Target, a putative SPP1-family phage head-tail adaptor from Bacillaceae (possibly a single domain): MNIGRLKHRISLIEEVQTETTNGFKQKEWVEVKKTWSDIHTYQRSKKVENDKEFEEVTIVFTLRYQTINKNHRIRYQGKDFIIQSVQDKTFEKRFLEVSASEVV

Starting antibody Fv, heavy and light variable domains: VH: EVKLLESGPGLVQPSQTLSLTCTVSGFSDDSDSDSWVRQPPGKGLEWIAAITDNGAELYNSALKSRLSINRDTSKSQVFLKMNSLQTEDTAIYFCTRGNLSSGLEYWGPGTMVTVSS VL: DIQMTQSPPSLSASLGDKVTITCQASQDIQILLAWYQQKPGKAPRQLIRYARIPKLGTPSRFSGSGSGRDFSFSISNVASEDIASYYCLQAEPTSTFGAGTKLEIK

Co-folded model of the target and the binder:
């Protein structure tokens, strides 16, 4: 069994406020750390907006136990994902399962 | 806004057990843990222990055998217990709240603990 | 445990100078490093997180850089209110402070 073999490199990103030369505030997403992950596509759901149906795919990232908070997002292969949940399903403090959805 | 306030015994004798309480109020979206940091007079900062919002306990490895950190969520309090006190444990003890990845953002004013016969 | 080596232990600067403080980690810590200012008799104040990202309210003359094992903190245009001790913190699950740098104005 693949005990903790995490093959994909992902980034945790955080939105920070910066200021332009004209004094305007703007927000940027910056990479705050990289980590190894296993990745699974999990659970599809449908959303209805303006009488159109959209499929929303949830990605589950398996990481080593570490700090992840709600103001982080995941960046992987040029795509950003909003974190929906972070779970230690075994209560062993060894791995986290992070459910996330792609930003469109 | 997060506010922290430490309380402790002030003066204790060697070999006794230190008990400190931190009362935490307010809210921060990006915090995930509470920590204790100490500073002996005239010396630098030393991180001692942390407890995450999920209940994980982390300890400075040099002190781990003497330390216990606990939380009472109903009272918004964090406790530090340190056994077998010695004079070199004399320090200001700070309670902090922050994020394990980004550091210790909110600090209490600290409480002085003197270990003396 | 990770060890943090902070240099120098003290600095003397003139008003308007640029000063630089360094921290070296005993192993790769990516950008998981913060910088703190402590004025005499006060609790520390976080200035910078993730090695380079200032907290809101941090004066723009303070900056941080580095990744991996080698980190720098700089104060440009040093002012009298910058008299303080400065510390780096490795912010892994367990944390380690550097030994500190005392800044004095001559």
């Amino acid at each position: 069994m693949n005990i903790g073999r995490l093959k994909h490199r992902i980034s945790l990103i955080e939105e920070v406020q910066t200021e332009t030369t004209n004094g305007f505030k703007q927000k940027e997403w910056v990479e705050v750390k990289k980590t190894w992950s296993d990745i699974h596509t999990y659970q599809r759901s449908k959303k209805v907006e303006n009488d159109k149906e959209f499929e929303e795919v949830t990605i589950v990232f398996t990481l080593r136990y570490q700090t992840i908070n709600k103001n982080h997002r995941i960046r992987y292969q040029g795509k950003d994902f909003i974190i929906q949940s972070v779970q230690d399903k075994t209560f062993e403090k060894r791995f986290l399962e992070v459910s996330a959805s792609e930003v469109v | 806004e997060v506010k922290l306030l430490e309380s402790g015994p002030g003066l204790v004798q060697p070999s006794q057990t230190l008990s400190l309480t931190c009362t935490v109020s307010g809210f921060s979206d990006d915090s995930d843990s509470d920590s204790w940091v100490r500073q002996p007079p005239g010396k630098g900062l030393e991180w001692i222990a942390a407890i995450t919002d999920n209940g994980a306990e982390l300890y400075n490895s040099a002190l781990k055998s003497r330390l216990s950190i606990n939380r009472d969520t109903s009272k918004s309090q964090v406790f530090l217990k340190m056994n077998s006190l010695q004079t070199e444990d004399t320090a200001i003890y700070f309670c902090t709240r922050g994020n394990l990845s980004s550091g210790l953002e909110y600090w209490g004013p600290g409480t002085m603990v003197t270990v003396s016969s | 445990d990770i060890q943090m080596t902070q240099s120098p232990p003290s600095l003397s600067a003139s008003l308007g100078d640029k000063v630089t403080i360094t921290c070296q980690a005993s192993q790769d810590i990516q950008i998981l490093l913060a910088w703190y200012q402590q004025k005499p008799g006060k609790a520390p104040r976080q200035l910078i997180r993730y090695a380079r990202i200032p907290k809101l309210g941090t004066p723009s003359r303070f900056s941080g850089s580095g990744s991996g094992r080698d980190f720098s903190f700089s104060i440009s245009n040093v002012a009298s209110e910058d008299i303080a001790s400065y510390y780096c913190l490795q912010a892994e699950p367990t944390s380690t402070f550097g030994a500190g740098t005392k800044l004095e104005i001559k």

The site spanned target strands carrying Glu14, Val16 and Val32 to Lys34, and a loop carrying Thr67 and Lys70. Initially the light chain covered the strands, while heavy Leu100 and heavy Asp29 reached the loop. Residues are numbered sequentially along each chain, not by an antibody scheme. All structures and shifts in binding were computed, and none was checked by experiment.

## Variant 1: light Ile31

Changing light Ile31 to Phe in CDR-L1 gave higher predicted affinity. Ile had packed against target Val32, whereas the ring lay against target Glu31, and light Arg52 gained a hydrogen bond to the backbone of that glutamate. The gain may have come from a better fit along this strand. The variant became the current lead.

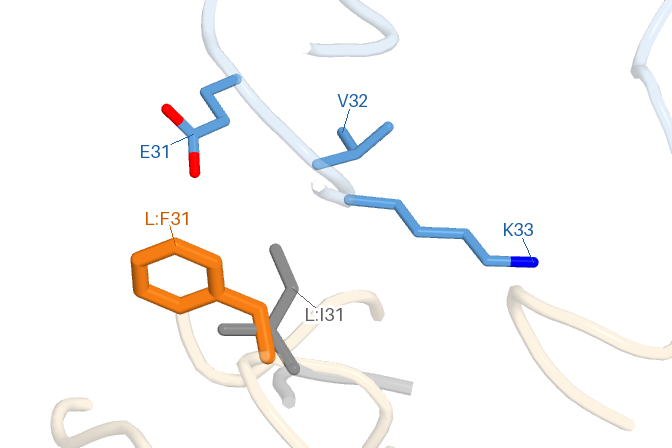
Light Ile31 to Phe beside target Glu31, Val32 and Lys33, with the old side chain gray, the new one orange and target residues blue. In every panel, a dashed line is a polar contact in that particular model; the description keeps to bonds found in a majority of the models.

## Variant 2: light Arg49

Light Arg49 to Ser, a framework edit, was computed to be unfavorable. Arg had formed a salt bridge with target Glu14, but the short, neutral Ser made no lasting contact. Heavy Asp29 gained packing on target Lys70, while light Phe31 lost its packing on target Glu31. Losing the charge pair was the likely cost, and the edit was dropped.

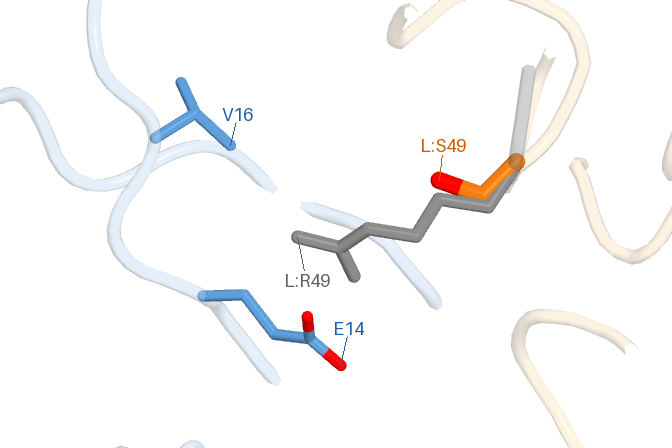
Light Arg49 to Ser, with target Glu14 and Val16.

## Variant 3: light Tyr50

With light Tyr50 changed to Phe in CDR-L2, predicted affinity was far lower. Tyr had hydrogen-bonded to target Glu14 and packed against both it and target Val32. The variant could not be placed reliably on the target. Since Phe lacks only the hydroxyl, that group's bond to the carboxylate was probably important. Tyr stayed.

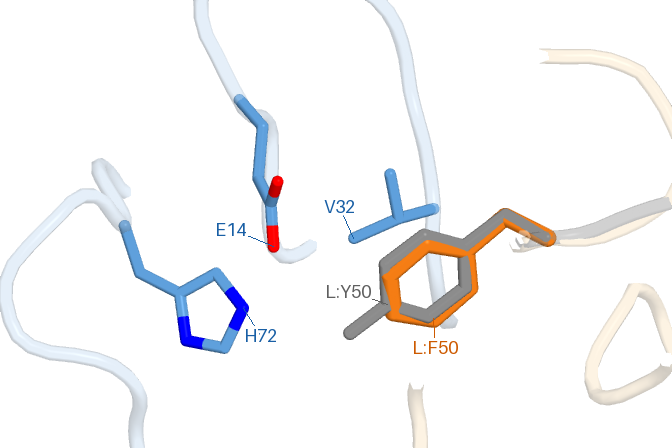
Light Tyr50 to Phe, overlaid on the earlier pose, with target Glu14, Val32 and His72.

## Variant 4: heavy Asp29

Heavy Asp29 to Ser in CDR-H1 left predicted affinity about the same. In the current lead, Asp only grazed target Lys70, and Ser similarly brushed target Asn69 and Lys70. The negative charge apparently contributed little at this stage. The edit was not kept.

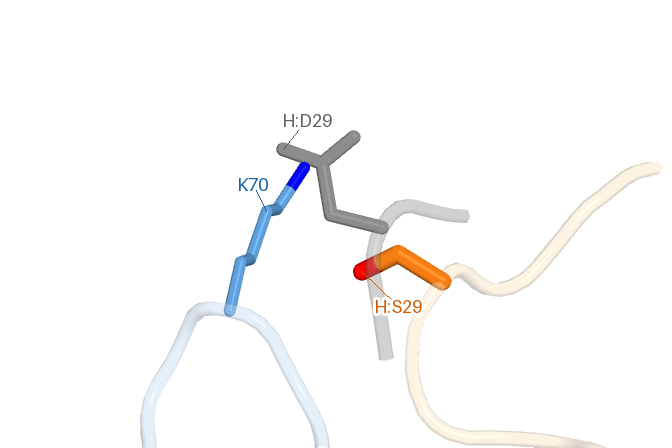
Heavy Asp29 to Ser, with target Lys70.

## Variant 5: heavy Ala56

Replacing heavy Ala56 with Ser in CDR-H2 was computed to be neutral. Ala had been in marginal contact with target Lys93, and Ser skimmed target Tyr65 as well, while light Phe31 gained packing on target Val32. The added hydroxyl found no hydrogen-bond partner on the target, which may explain the indifference. The current lead stood.

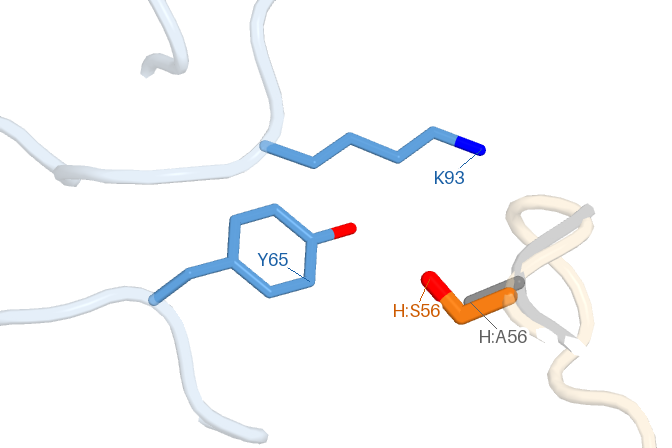
Heavy Ala56 to Ser, with target Tyr65 and Lys93.

## Variant 6: heavy Asp32

After heavy Asp32 was changed to Gly in CDR-H1, predicted affinity was essentially unchanged. Asp had hydrogen-bonded to and packed against target Thr67. Gly kept neither interaction, and light Phe31 lost its packing on target Glu31. The contacts did not explain why these losses were tolerated. Asp was retained.

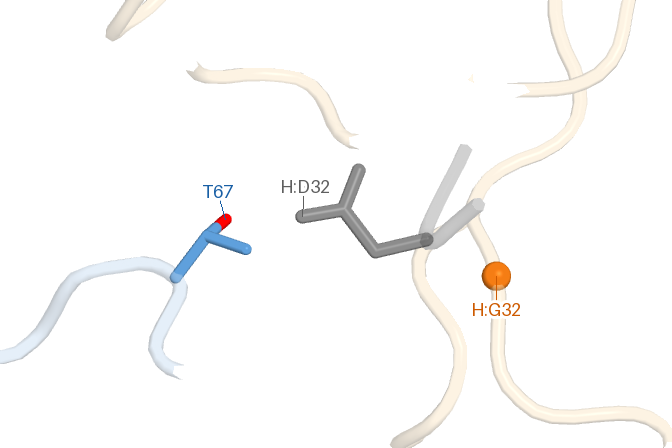
Heavy Asp32 to Gly, with target Thr67.

## Variant 7: light Ile53

Light Ile53 to Val in CDR-L2 resulted in lower predicted affinity. Both residues packed against target Val16, so no lost contact accounted for the decline. Val is one carbon smaller and may have covered this nonpolar spot less fully in this background. The edit was set aside.

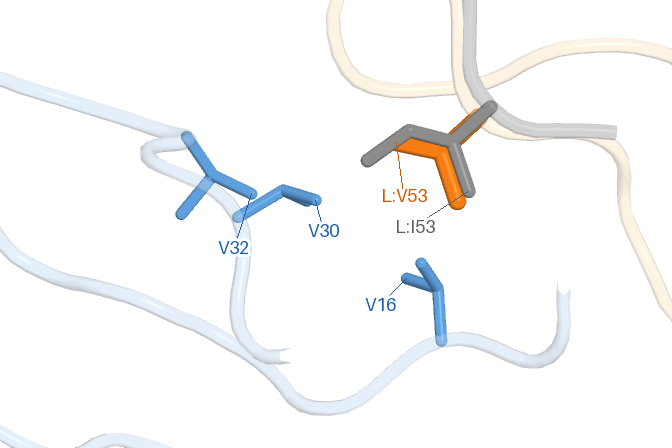
Light Ile53 to Val, with target Val16, Val30 and Val32.

## Variant 8: light Leu32

Exchanging light Leu32 for Phe in CDR-L1 was computed to be strongly unfavorable. Leu had rested against target Lys33, whose long side chain offers a nonpolar surface below its charge. With Phe, no dependable pose emerged, perhaps because the rigid ring did not fit the space. Leu stayed.

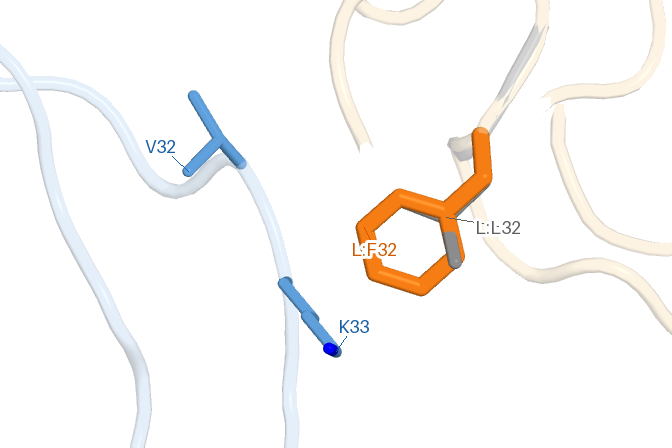
Light Leu32 to Phe, overlaid on the earlier pose, with target Val32 and Lys33.

## Variant 9: light Arg52

For light Arg52 to Tyr in CDR-L2, predicted affinity was lower. Both residues hydrogen-bonded to the backbone of target Glu31, so that bond did not explain the difference. Arg's positive charge may have been useful near the acidic side chain, although no salt bridge was seen. The edit was not carried forward.

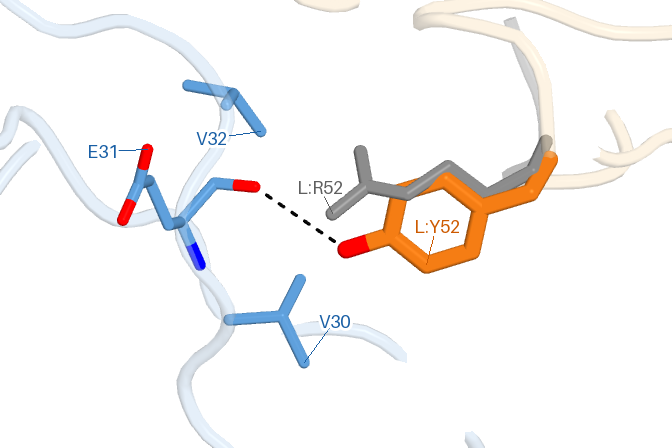
Light Arg52 to Tyr, with target Val30, Glu31 and Val32.

## Variant 10: heavy Ser101

Heavy Ser101 to Met in CDR-H3 was computed to be favorable. Ser had scarcely reached target Lys33, whereas Met packed against target Val32, Lys33, Thr67 and His72. The long, flexible, nonpolar side chain seemed to fill space between strand and loop, outweighing the loss of light Phe31's packing on target Glu31. This variant, with light Phe31 and heavy Met101, became the current lead.

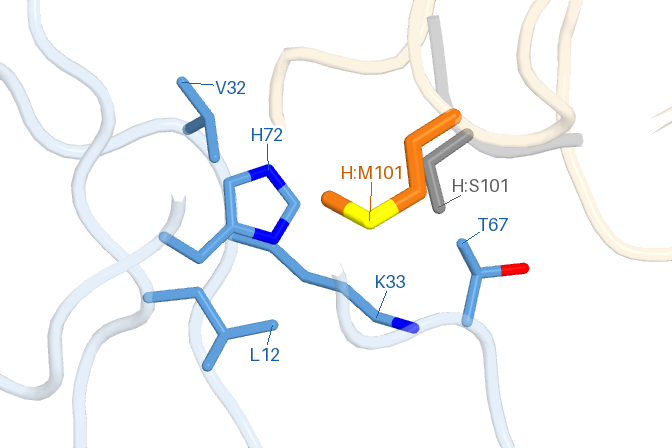
Heavy Ser101 to Met, with target Leu12, Val32, Lys33, Thr67 and His72.

## Variant 11: light Phe31

Changing light Phe31 to Val made little difference to predicted affinity. Phe by now only brushed target Glu31 and Val32, while Val packed against target Val32. Heavy Met101 lost contact with target His72, and light Arg52 lost its bond to the target Glu31 backbone. The ring appeared dispensable in this background, but the current lead kept it.

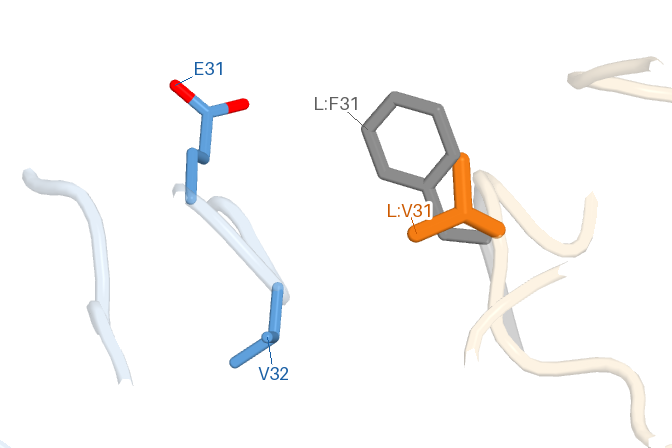
Light Phe31 to Val, with target Glu31 and Val32.

## Variant 12: light Tyr50

Light Tyr50 to Arg was computed to be highly unfavorable. Tyr's hydrogen bond to target Glu14 and its packing on target Glu14 and Val32 gave way to an uncertain binding arrangement. Arg can in principle pair with glutamate, but it probably could not replace a flat ring holding a donor in a fixed position. The edit was discarded.

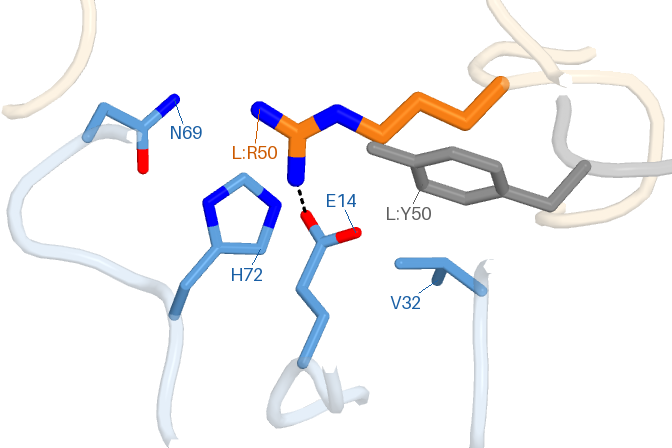
Light Tyr50 to Arg, with target Glu14, Val32, Asn69 and His72.

## Variant 13: light Leu32

When light Leu32 was changed to Tyr, predicted affinity was much lower. Leu touched target Val32 and Lys33 only lightly in the current lead, yet the variant had no convincing pose. Together with the Phe result, this suggested that the position lacked room for an aromatic ring, however little Leu contacted directly. Leu was kept.

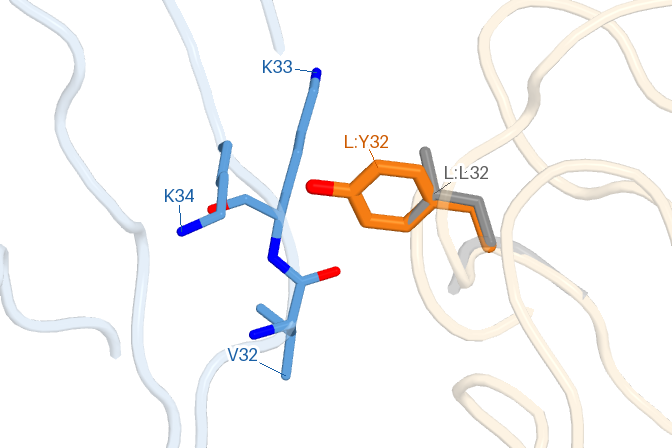
Light Leu32 to Tyr, overlaid on the earlier pose, with target Val32, Lys33 and Lys34.

## Variant 14: light Ile53

Light Ile53 to Val, now alongside heavy Met101, was computed to be roughly neutral. Packing on target Val16 again persisted. Elsewhere, heavy Asp29 gained a salt bridge with target Lys70 and light Phe31 regained packing on target Glu31, which may have offset the smaller side chain. The earlier penalty thus seemed to depend on context. Ile remained in the current lead.

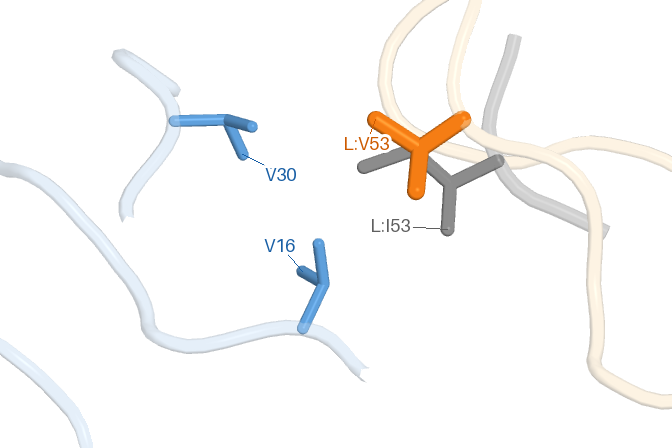
Light Ile53 to Val, with target Val16 and Val30.

## Variant 15: light Tyr50

Substituting Trp for light Tyr50 gave far lower predicted affinity. No trustworthy pose was found, so nothing could be seen to replace Tyr's contacts with target Glu14 and Val32. Trp has both a ring and a donor, but it is bulkier and places that donor differently. With the Phe and Arg results, this pointed to a need for Tyr's particular geometry, and Tyr stayed.

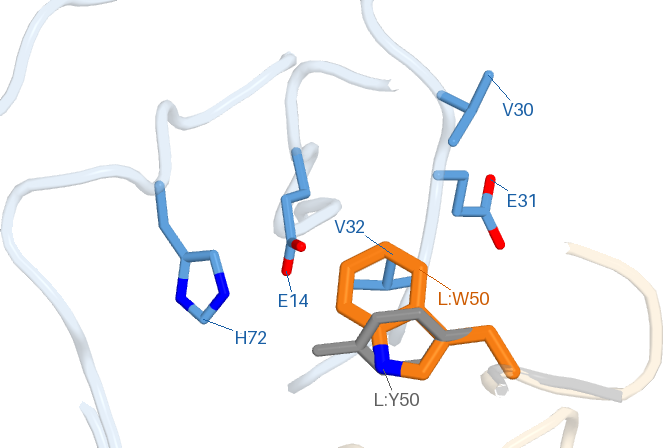
Light Tyr50 to Trp, overlaid on the earlier pose, with target Glu14, Val30, Glu31, Val32 and His72.

## Variant 16: light Arg52

Light Arg52 to Tyr, now alongside heavy Met101, was computed to be unfavorable. The hydrogen bond to the target Glu31 backbone survived, but light Gln30 lost its packing on target Lys33. Two declines in different backgrounds suggested that Arg offered something beyond that bond, possibly charge or flexibility. Arg was retained.

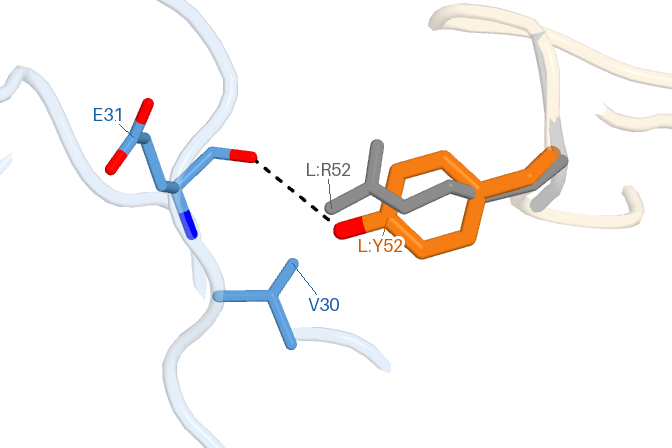
Light Arg52 to Tyr, with target Val30 and Glu31.

## Variant 17: heavy Asp53

With heavy Asp53 changed to Trp in CDR-H2, predicted affinity was far higher. Asp had made no persistent target contact. Trp hydrogen-bonded to the backbone of target Ile68 and packed against target Asn69, Lys70 and Val86. New hydrogen bonds also joined heavy Asp29 to target Asn71 and heavy Asn99 to target Glu14, and heavy Leu100 gained packing on target Thr67. The indole, combining a broad face with an NH donor, probably seated the heavy chain more firmly on the loop. The edit was kept.

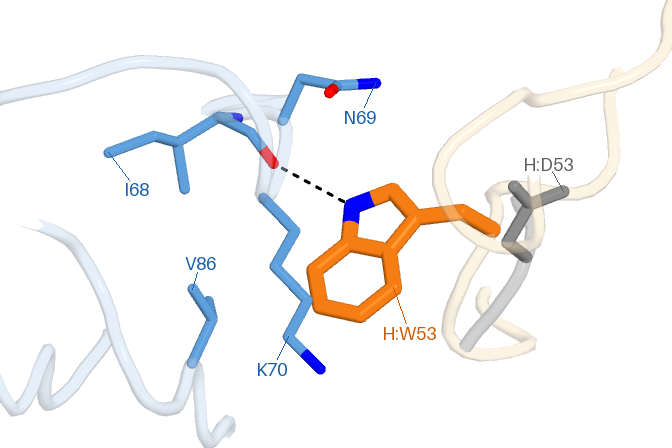
Heavy Asp53 to Trp, with the old binder overlaid on the new pose, beside target Ile68, Asn69, Lys70 and Val86.

## The final design

Variant 17 was the best overall, combining light Ile31 to Phe, heavy Ser101 to Met and heavy Asp53 to Trp. Its predicted affinity was far higher than that of the starting design, and its interface was modelled with confidence.

Final sequences: VH: EVKLLESGPGLVQPSQTLSLTCTVSGFSDDSDSDSWVRQPPGKGLEWIAAITWNGAELYNSALKSRLSINRDTSKSQVFLKMNSLQTEDTAIYFCTRGNLMSGLEYWGPGTMVTVSS VL: DIQMTQSPPSLSASLGDKVTITCQASQDIQFLLAWYQQKPGKAPRQLIRYARIPKLGTPSRFSGSGSGRDFSFSISNVASEDIASYYCLQAEPTSTFGAGTKLEIK

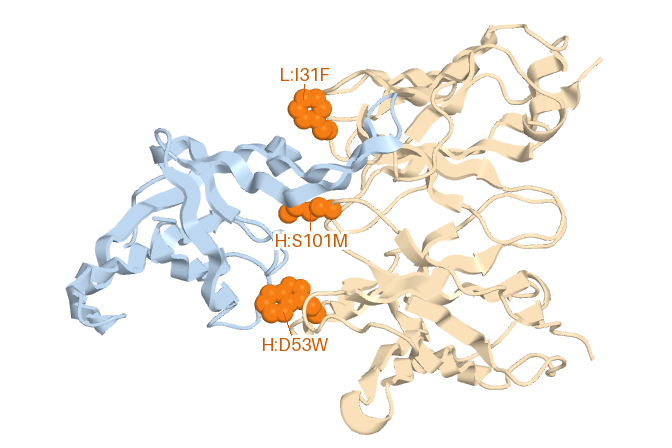
The final complex, with the target pale blue, the binder pale orange and side chains that differ from the start as orange spheres.

## What the predictions favored

On the strands, the predictions favored a positive charge at light 49 and Tyr at light 50, both engaging target Glu14. They preferred Leu at light 32 against target Lys33, and Arg at light 52 by the target Glu31 backbone. Ile at light 53 was the safer cover for target Val16. Light 31 was more permissive: Phe helped early, but Val later matched it.

Toward the loop, they favored large side chains where small polar ones had made little contact. Flexible, nonpolar heavy Met101 finally packed against target Leu12, Lys33, Gln66 to Ile68 and His72. Heavy Trp53 supplied a broad ring against target Asn69, Lys70 and Val86, and a donor for the target Ile68 backbone. Light Glu92 also linked target Lys33 and Thr67 through a salt bridge and hydrogen bonds, though it was never varied.

The small-residue edits at heavy 29, 32 and 56 brought no computed gain. The predictions argued against Ser at light 49 and Tyr at light 52, and most strongly against Phe or Tyr at light 32 and Phe, Arg or Trp at light 50.